# Design review: a minibinder against the thioesterase YigI

The target is the bacterial medium/long-chain acyl-CoA thioesterase YigI.

Target sequence: MTAFQVQDPDFEARVRKTFAGQPALGTLGITLAKVGPGTLELRMPYDAKFSQQNGFLHGGVVSAGLDTACGLASYTLMPATADILTVEFKINLLAPAKGQTFRFVGRVVKPGRTLVVSEGHAYASDDGREKLIATMSATMMTMLRQS

Starting binder: SSEKEKIKERLKKWLEKKGYEFVVVEKGDVRFLFLLNKETGELQPFNFPLEGLTLEEISELDEILNEIYDEYPKKNSDDFKDADELFKEIFSSN

The two are predicted to dock like this:
């Protein structure tokens, strides 16, 4: 596995600040579990308020978790002067979102100066057993501040 | 490379079909690559269709965008009526 190089040694503090600045994530109960170069893990407890008609976590919520994980994973490799914009993503819902907790894992696949490709994997944990419930492929576009 | 040239040709055809051109716009210390709608004079973020492109093709597109960003004339945001709102939208997503 190729080790990514960060451009900002303070990338974790920036990622955590950007995460904390998104009220919707707090409302969903999403927490930031791990931050690393080109990687990001979010966790979310099940809450029936965010379920669909059969009691599984709503696919739109899974999508929000994965988009956030992919975007912030990409953000870890950017310079301190960068902002990002999601250009597109595709989600594949592979299994019902059934479980007590969920993980949304983002990982950079192809770094780039302007375009960054990330992938995401969503897992549902039921009694300590994890199941892959969704995947995402996402493309981010960077914006750089100039001096 | 022939992959870079294929992506360039697809991008050129798409730009012609949409009536778009690339512009590099500055506001203060921020510089960003936009699409200009030549008919309306409005800016928008890059939205070339990426579905179906391989990672290699996306990498070639990245190189093309980097060249445009580096080599194109830098225009002032004051030359575009919608630039201030668009820069605010992009920043607020962070």
């Amino acid at each position: 596995m190729t080790a990514f190089q960060v451009q900002d040694p303070d990338f974790e503090a920036r990622v955590r600040k950007t995460f904390a600045g998104q009220p919707a994530l707090g409302t969903l109960g999403i927490t930031l579990a791990k931050v690393g170069p080109g990687t990001l893990e979010l966790r979310m407890p099940y809450d029936a308020k965010f379920s669909q008609q059969n009691g599984f976590l709503h696919g739109g919520v899974v999508s929000a978790g994965l988009d956030t994980a992919c975007g912030l994973a990409s953000y870890t490799l950017m310079p301190a002067t960068a902002d990002i914009l999601t250009v597109e993503f595709k989600i594949n819902l592979l299994a019902p979102a059934k479980g007590q907790t969920f993980r949304f894992v983002g990982r950079v696949v192809k770094p780039g100066r302007t375009l960054v490709v990330s992938e995401g994997h969503a897992y549902a944990s039921d009694d300590g057993r994890e199941k892959l419930i969704a995947t995402m492929s996402a493309t981010m576009m960077t914006m750089l501040r100039q001096s | 490379s022939s992959e870079k040239e294929k992506i360039k040709e697809r991008l050129k055809k798409w730009l012609e079909k949409k009536g778009y051109e690339f512009v590099v716009v500055e506001k203060g210390d921020v510089r960003f690559l936009f699409l200009l709608n030549k008919e309306t004079g409005e800016l928008q973020p890059f939205n070339f269709p990426l579905e179906g492109l391989t990672l290699e093709e996306i990498s070639e597109l990245d190189e093309i965008l980097n060249e445009i960003y580096d080599e194109y004339p830098k225009k002032n945001s004051d030359d575009f009526k919608d630039a201030d709102e668009l820069f605010k939208e992009i920043f607020s997503s962070n």

All structures and outcomes here are computed predictions, and none is confirmed by experiment.

## 1. Leucine 50 to phenylalanine

Following the substitution of leucine 50 to phenylalanine, the binder is predicted to bind about as strongly as before. In a binder loop, Leu50 rests against target Glu88 and Thr139. The larger ring also reaches target Val87 and Leu115, without evident benefit. The starting design remains the current lead.

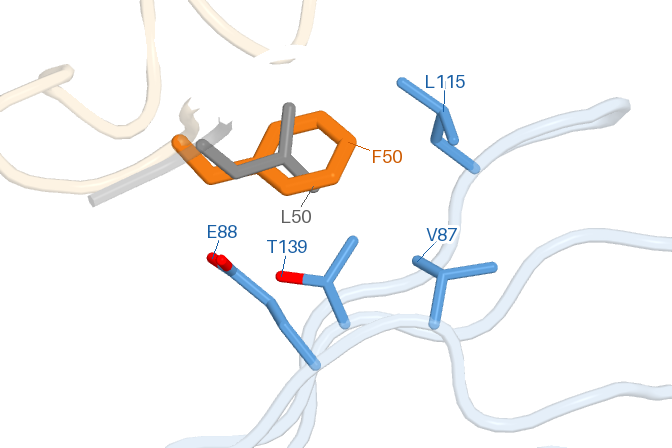
Binder leucine 50 (gray) to phenylalanine (orange), with target Val87, Glu88, Leu115 and Thr139 (blue). Throughout, dashed lines are the polar contacts of just the one model drawn; only those that persist from model to model count as bonds in the text.

## 2. Arginine 31 to tyrosine, leucine 33 to methionine, proline 45 to valine

Predicted affinity improves after changing arginine 31 to tyrosine, leucine 33 to methionine and proline 45 to valine. On the binder's second strand, Tyr31 keeps the arginine's contact with target Gln146 and adds packing and a backbone hydrogen bond with target Leu144. Met33 meets target Met141 as leucine did, while loop residue Val45 touches target Val87 as well as Leu85.

Better strand pairing and wider nonpolar contact may explain the gain, though no substitution can be credited alone. All three carry forward.

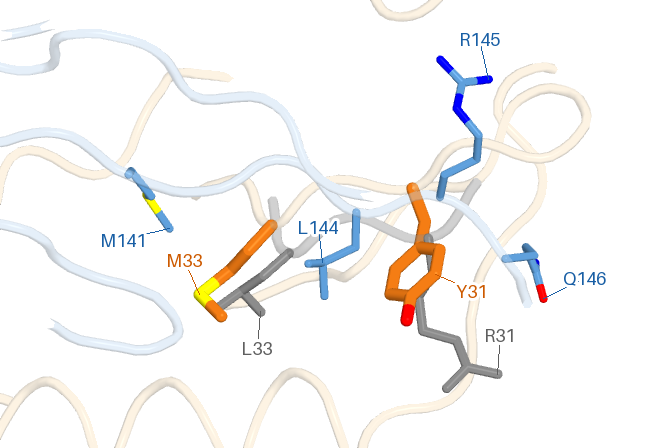
Binder arginine 31 to tyrosine and leucine 33 to methionine, with target Met141, Leu144, Arg145 and Gln146.

## 3. Phenylalanine 32 to tyrosine, leucine 65 to phenylalanine, asparagine 66 to serine

The variant combining phenylalanine 32 to tyrosine, leucine 65 to phenylalanine and asparagine 66 to serine is predicted to bind worse. Binder Tyr32 gains a hydrogen bond to target Asp83 but leaves target Leu85, Met141 and Thr142. On the binder's second helix, Phe65 adds contact with target Met141, and Ser66 hydrogen bonds to target Arg113 instead of Thr114. The lost packing or the exchanged bond could be responsible, and none of these substitutions is kept.

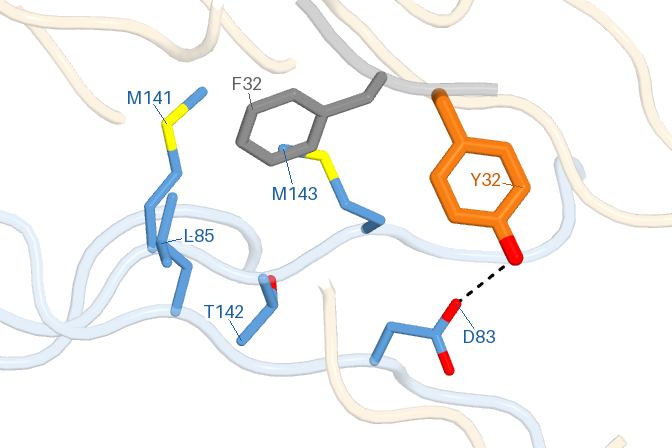
Binder phenylalanine 32 to tyrosine, with target Asp83, Leu85, Met141, Thr142 and Met143.

## 4. Glutamate 26 to lysine, leucine 55 to aspartate, aspartate 62 to glutamate

Against the current lead, the variant with glutamate 26 to lysine, leucine 55 to aspartate and aspartate 62 to glutamate ranks far lower for predicted binding. No reliable bound arrangement emerges, so only the old contacts offer clues.

Binder Glu26 hydrogen bonds to target Gln146, Leu55 touches target Val109, and Asp62 hydrogen bonds to the backbone of target Arg113, Thr114 and Leu115. A longer side chain at 62 may misplace the carboxylate, and aspartate at 55 brings charge to a nonpolar contact. The effects cannot be separated, and the variant is dropped.

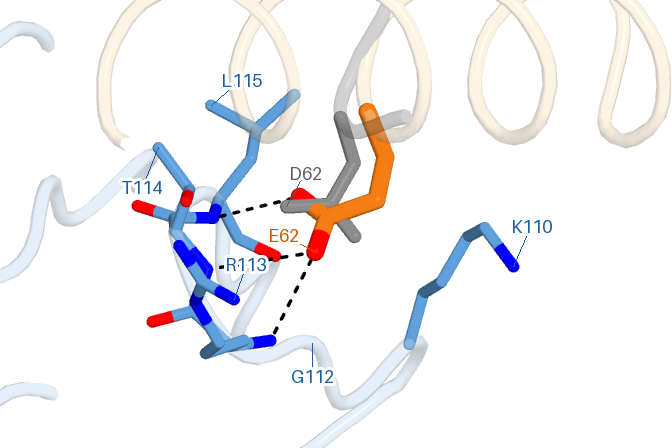
Binder aspartate 62 to glutamate, with target Lys110, Gly112, Arg113, Thr114 and Leu115.

## 5. Asparagine 66 to glutamate

After changing asparagine 66 to glutamate, the binder is expected to bind more loosely. Asn66 lies against target Arg113 and hydrogen bonds to target Thr114. Glutamate forms a salt bridge with that arginine but loses the threonine bond. The amide, which can both donate and accept hydrogen bonds, seems to suit this spot better than an added charge. Asn66 stays.

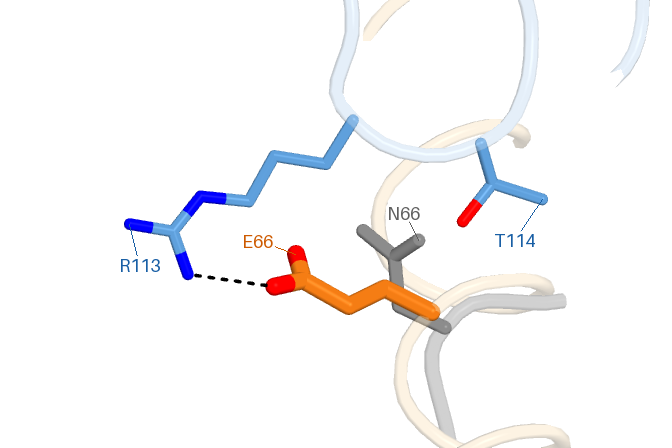
Binder asparagine 66 to glutamate, with target Arg113 and Thr114.

## 6. Serine 93 to asparagine

Following the substitution of serine 93 to asparagine, modelled binding is about as strong as before. The position lies at the end of the binder's third helix, where neither residue makes lasting contact with the target. The current lead stands.

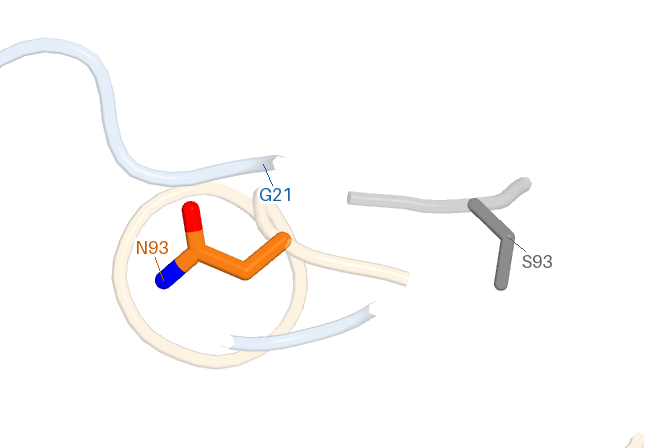
Binder serine 93 to asparagine, with target Gly21 and the old binder overlaid on the new pose.

## 7. Phenylalanine 46 to tryptophan, tyrosine 69 to tryptophan

Predicted affinity falls after changing phenylalanine 46 to tryptophan and tyrosine 69 to tryptophan. Binder loop residue Trp46 keeps target Met141 and reaches Val87, which binder Val45 no longer touches. On the second helix, Trp69 retains target Leu144, exchanges Thr114 for Arg113, and loses the tyrosine's hydrogen bond to the target Thr142 backbone. Binder Glu26 also loses its bond to target Gln146. The larger rings appear to displace useful contacts here, and the pair is not kept.

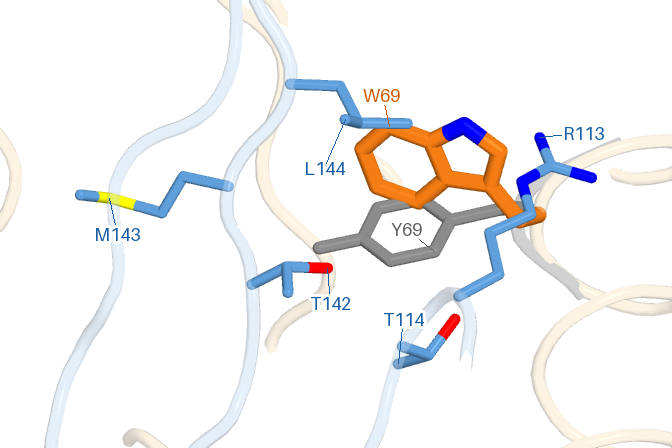
Binder tyrosine 69 to tryptophan, with target Arg113, Thr114, Thr142, Met143 and Leu144.

## 8. Phenylalanine 32 to glycine

The phenylalanine 32 to glycine variant is predicted to bind better. The ring covered target Leu85, Met141, Thr142 and Met143, whereas glycine only grazes Met143 and Leu144.

The strand pairing, however, slides along the target by one residue. Binder Tyr31 now pairs with target Arg145 instead of Leu144, and binder Asp29 and Glu26 move their hydrogen bonds from target Gln146 to Ser147. Removing the ring plausibly permits a more favorable alignment, so even a well-packed side chain can be an obstacle. This variant becomes the current lead.

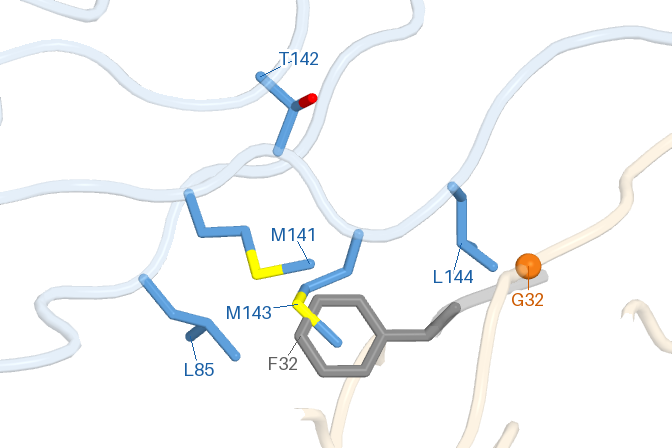
Binder phenylalanine 32 to glycine, with target Leu85 and Met141 through Leu144.

## 9. Leucine 50 to lysine, phenylalanine 91 to arginine

Compared with the current lead, the variant with leucine 50 to lysine and phenylalanine 91 to arginine ranks far lower for computed binding. Binder Lys50 loses target Thr139 and only brushes Glu88, despite their opposite charges. On the third helix, Arg91 trades packing against target Leu144 for a salt bridge with target Asp83.

The binder shifts, and its backbone bonds to target Arg145 and Ser147 disappear. The new charge pair apparently cannot offset the lost packing and pairing. Both substitutions are dropped.

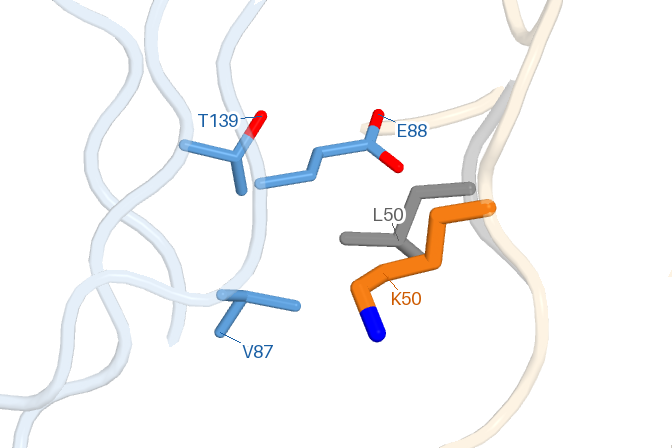
Binder leucine 50 to lysine, with target Val87, Glu88 and Thr139.

## 10. Tyrosine 69 to tryptophan, phenylalanine 91 to alanine

After changing tyrosine 69 to tryptophan and phenylalanine 91 to alanine, the binder is expected to bind more tightly. Trp69 gives up hydrogen bonds to the backbone of target Thr142 and Met143 but spreads across target Thr114 and Thr142 through Arg145. Ala91 hardly reaches target Leu144, where phenylalanine rested, and binder Met33 gains a backbone hydrogen bond with target Met143.

Trp69 also appears in the unfavorable variant 7. The realigned strand, the smaller residue at 91 or the absence of Trp46 could account for the difference. Both substitutions carry forward.

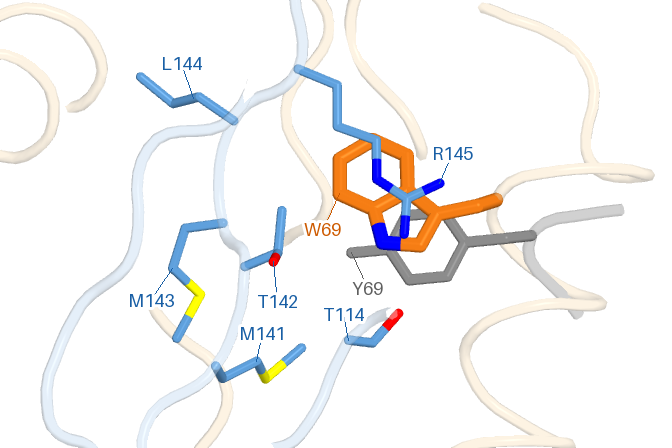
Binder tyrosine 69 to tryptophan, with target Thr114 and Met141 through Arg145.

## 11. Leucine 61 to tyrosine

Following the substitution of leucine 61 to tyrosine, the binder is predicted to bind more weakly. Both residues meet target Leu115 from the second helix, so the contacts do not explain the loss. A bulkier, more polar side chain may fit less well. Leu61 stays.

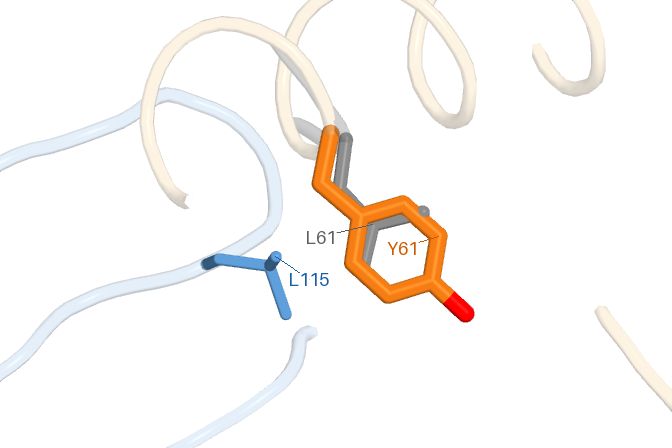
Binder leucine 61 to tyrosine, with target Leu115.

## 12. Phenylalanine 46 to tyrosine, isoleucine 90 to methionine, alanine 91 to tyrosine

Computed affinity is reduced after changing phenylalanine 46 to tyrosine, isoleucine 90 to methionine and alanine 91 to tyrosine. Binder Tyr46 adds target Met143 to its Met141 contact, and Tyr91 settles against target Leu144. Binder Met90 keeps target Met143 and Leu144 but loses Leu85. That loss or the added bulk may be the cost, and the current lead is unchanged.

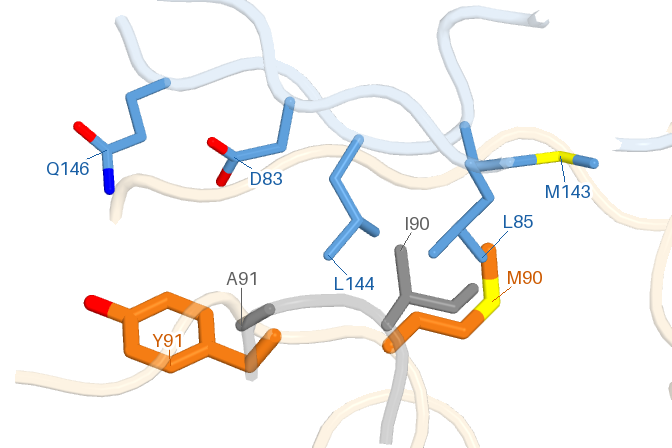
Binder isoleucine 90 to methionine and alanine 91 to tyrosine, with target Asp83, Leu85, Met143, Leu144 and Gln146.

## 13. Leucine 65 to histidine

The leucine 65 to histidine variant is predicted to bind far worse, and it cannot be placed on the target with confidence. Binder Leu65 sits against target Thr114, Leu115 and Met141, a largely nonpolar patch. Burying a polar imidazole there is probably costly. Leu65 is retained.

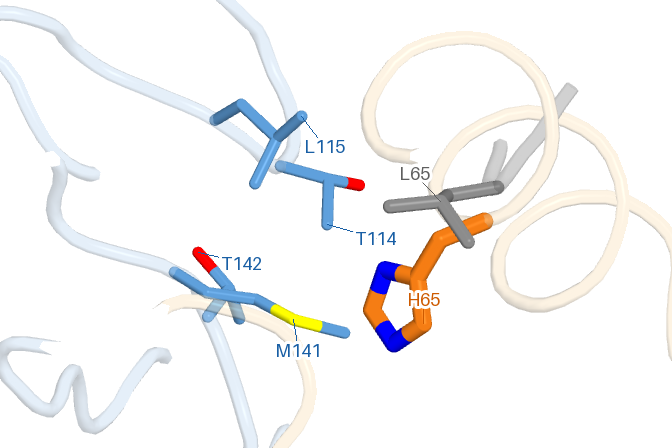
Binder leucine 65 to histidine, overlaid on the earlier design's pose, with target Thr114, Leu115, Met141 and Thr142.

## 14. Lysine 8 to tyrosine, tyrosine 31 to arginine, methionine 33 to isoleucine

Benchmarked against the current lead, the variant with lysine 8 to tyrosine, tyrosine 31 to arginine and methionine 33 to isoleucine ranks about equally for predicted binding. Position 8, on the binder's first helix, has no stable target contact either way. Arg31 loses the tyrosine's contact with target Ser147, while Ile33 adds packing against target Met141 and Met143. The backbone bonds to target Arg145 and Met143 persist, suggesting that pairing matters more here than these side chains. The current lead stays.

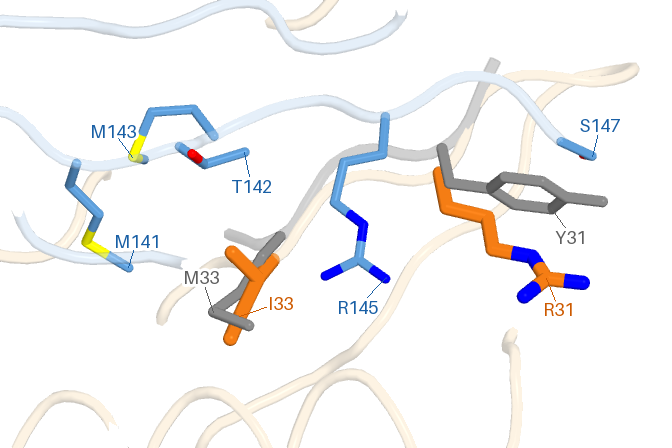
Binder tyrosine 31 to arginine and methionine 33 to isoleucine, with target Met141, Thr142, Met143, Arg145 and Ser147.

## 15. Tyrosine 31 to phenylalanine, phenylalanine 46 to tryptophan, leucine 65 to lysine

After changing tyrosine 31 to phenylalanine, phenylalanine 46 to tryptophan and leucine 65 to lysine, the binder is expected to bind far more loosely. Its position on the target becomes uncertain. In the current lead, Tyr31 pairs with target Arg145, Phe46 touches target Met141, and Leu65 covers the patch around target Leu115. A charge on that patch is the likeliest cause, given the histidine result, although the other substitutions may contribute. The variant is dropped.

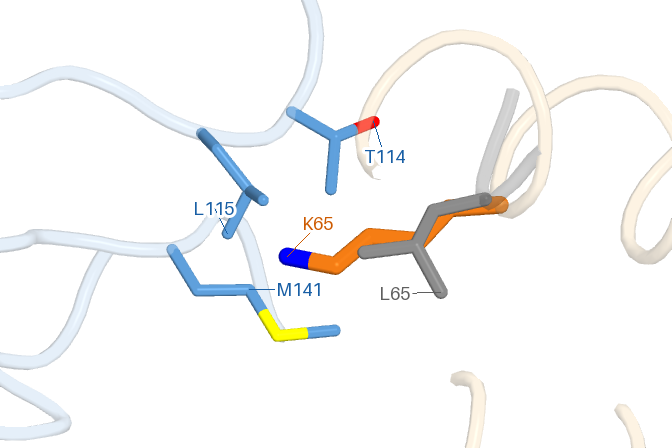
Binder leucine 65 to lysine, overlaid on the earlier design's pose, with target Thr114, Leu115 and Met141.

## The best design and what the predictions favor

Variant 10 is the best overall, with far better predicted binding than the starting design. It carries Tyr31, Gly32, Met33, Val45, Trp69 and Ala91.

Final binder: SSEKEKIKERLKKWLEKKGYEFVVVEKGDVYGMFLLNKETGELQVFNFPLEGLTLEEISELDEILNEIWDEYPKKNSDDFKDADELFKEIASSN

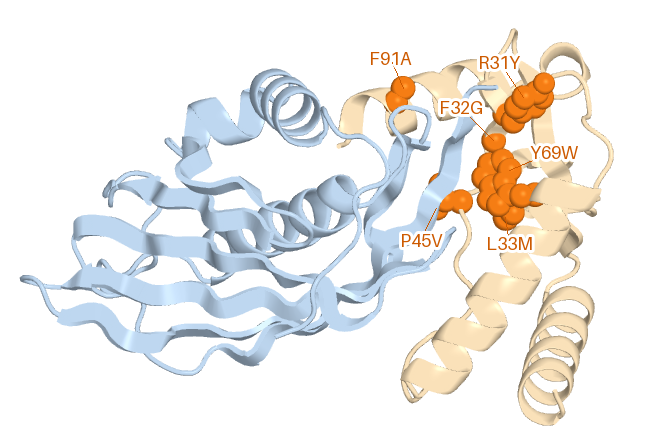
The final complex, with the target pale blue, the binder pale orange and the side chains that differ from the start as orange spheres.

The predictions favor a binder strand whose positions 29, 31 and 33 pair through the backbone with target Ser147, Arg145 and Met143. The side chains at 31 and 33 have some latitude, while glycine is preferred to phenylalanine at 32.

On the binder's second helix, they favor aliphatic residues at 58, 61 and especially 65 around target Leu115, with Leu55 against target Val117. Binder Asp62 and Asn66 supply short polar side chains for hydrogen bonds around target Thr114, and Asp70 forms a salt bridge with target Arg113. A broad tryptophan ring at 69 is favored in the company of Gly32 and Ala91. Nonpolar binder residues at 45, 46, 50 and 90 cover the target's strands around Leu85, Thr139, Met141 and Met143.

The predictions argue against polar or charged residues at binder position 65, tyrosine at 61, and salt bridges gained at the expense of existing packing or hydrogen bonds. Extra bulk that merely touches more of the target brings no dependable predicted gain.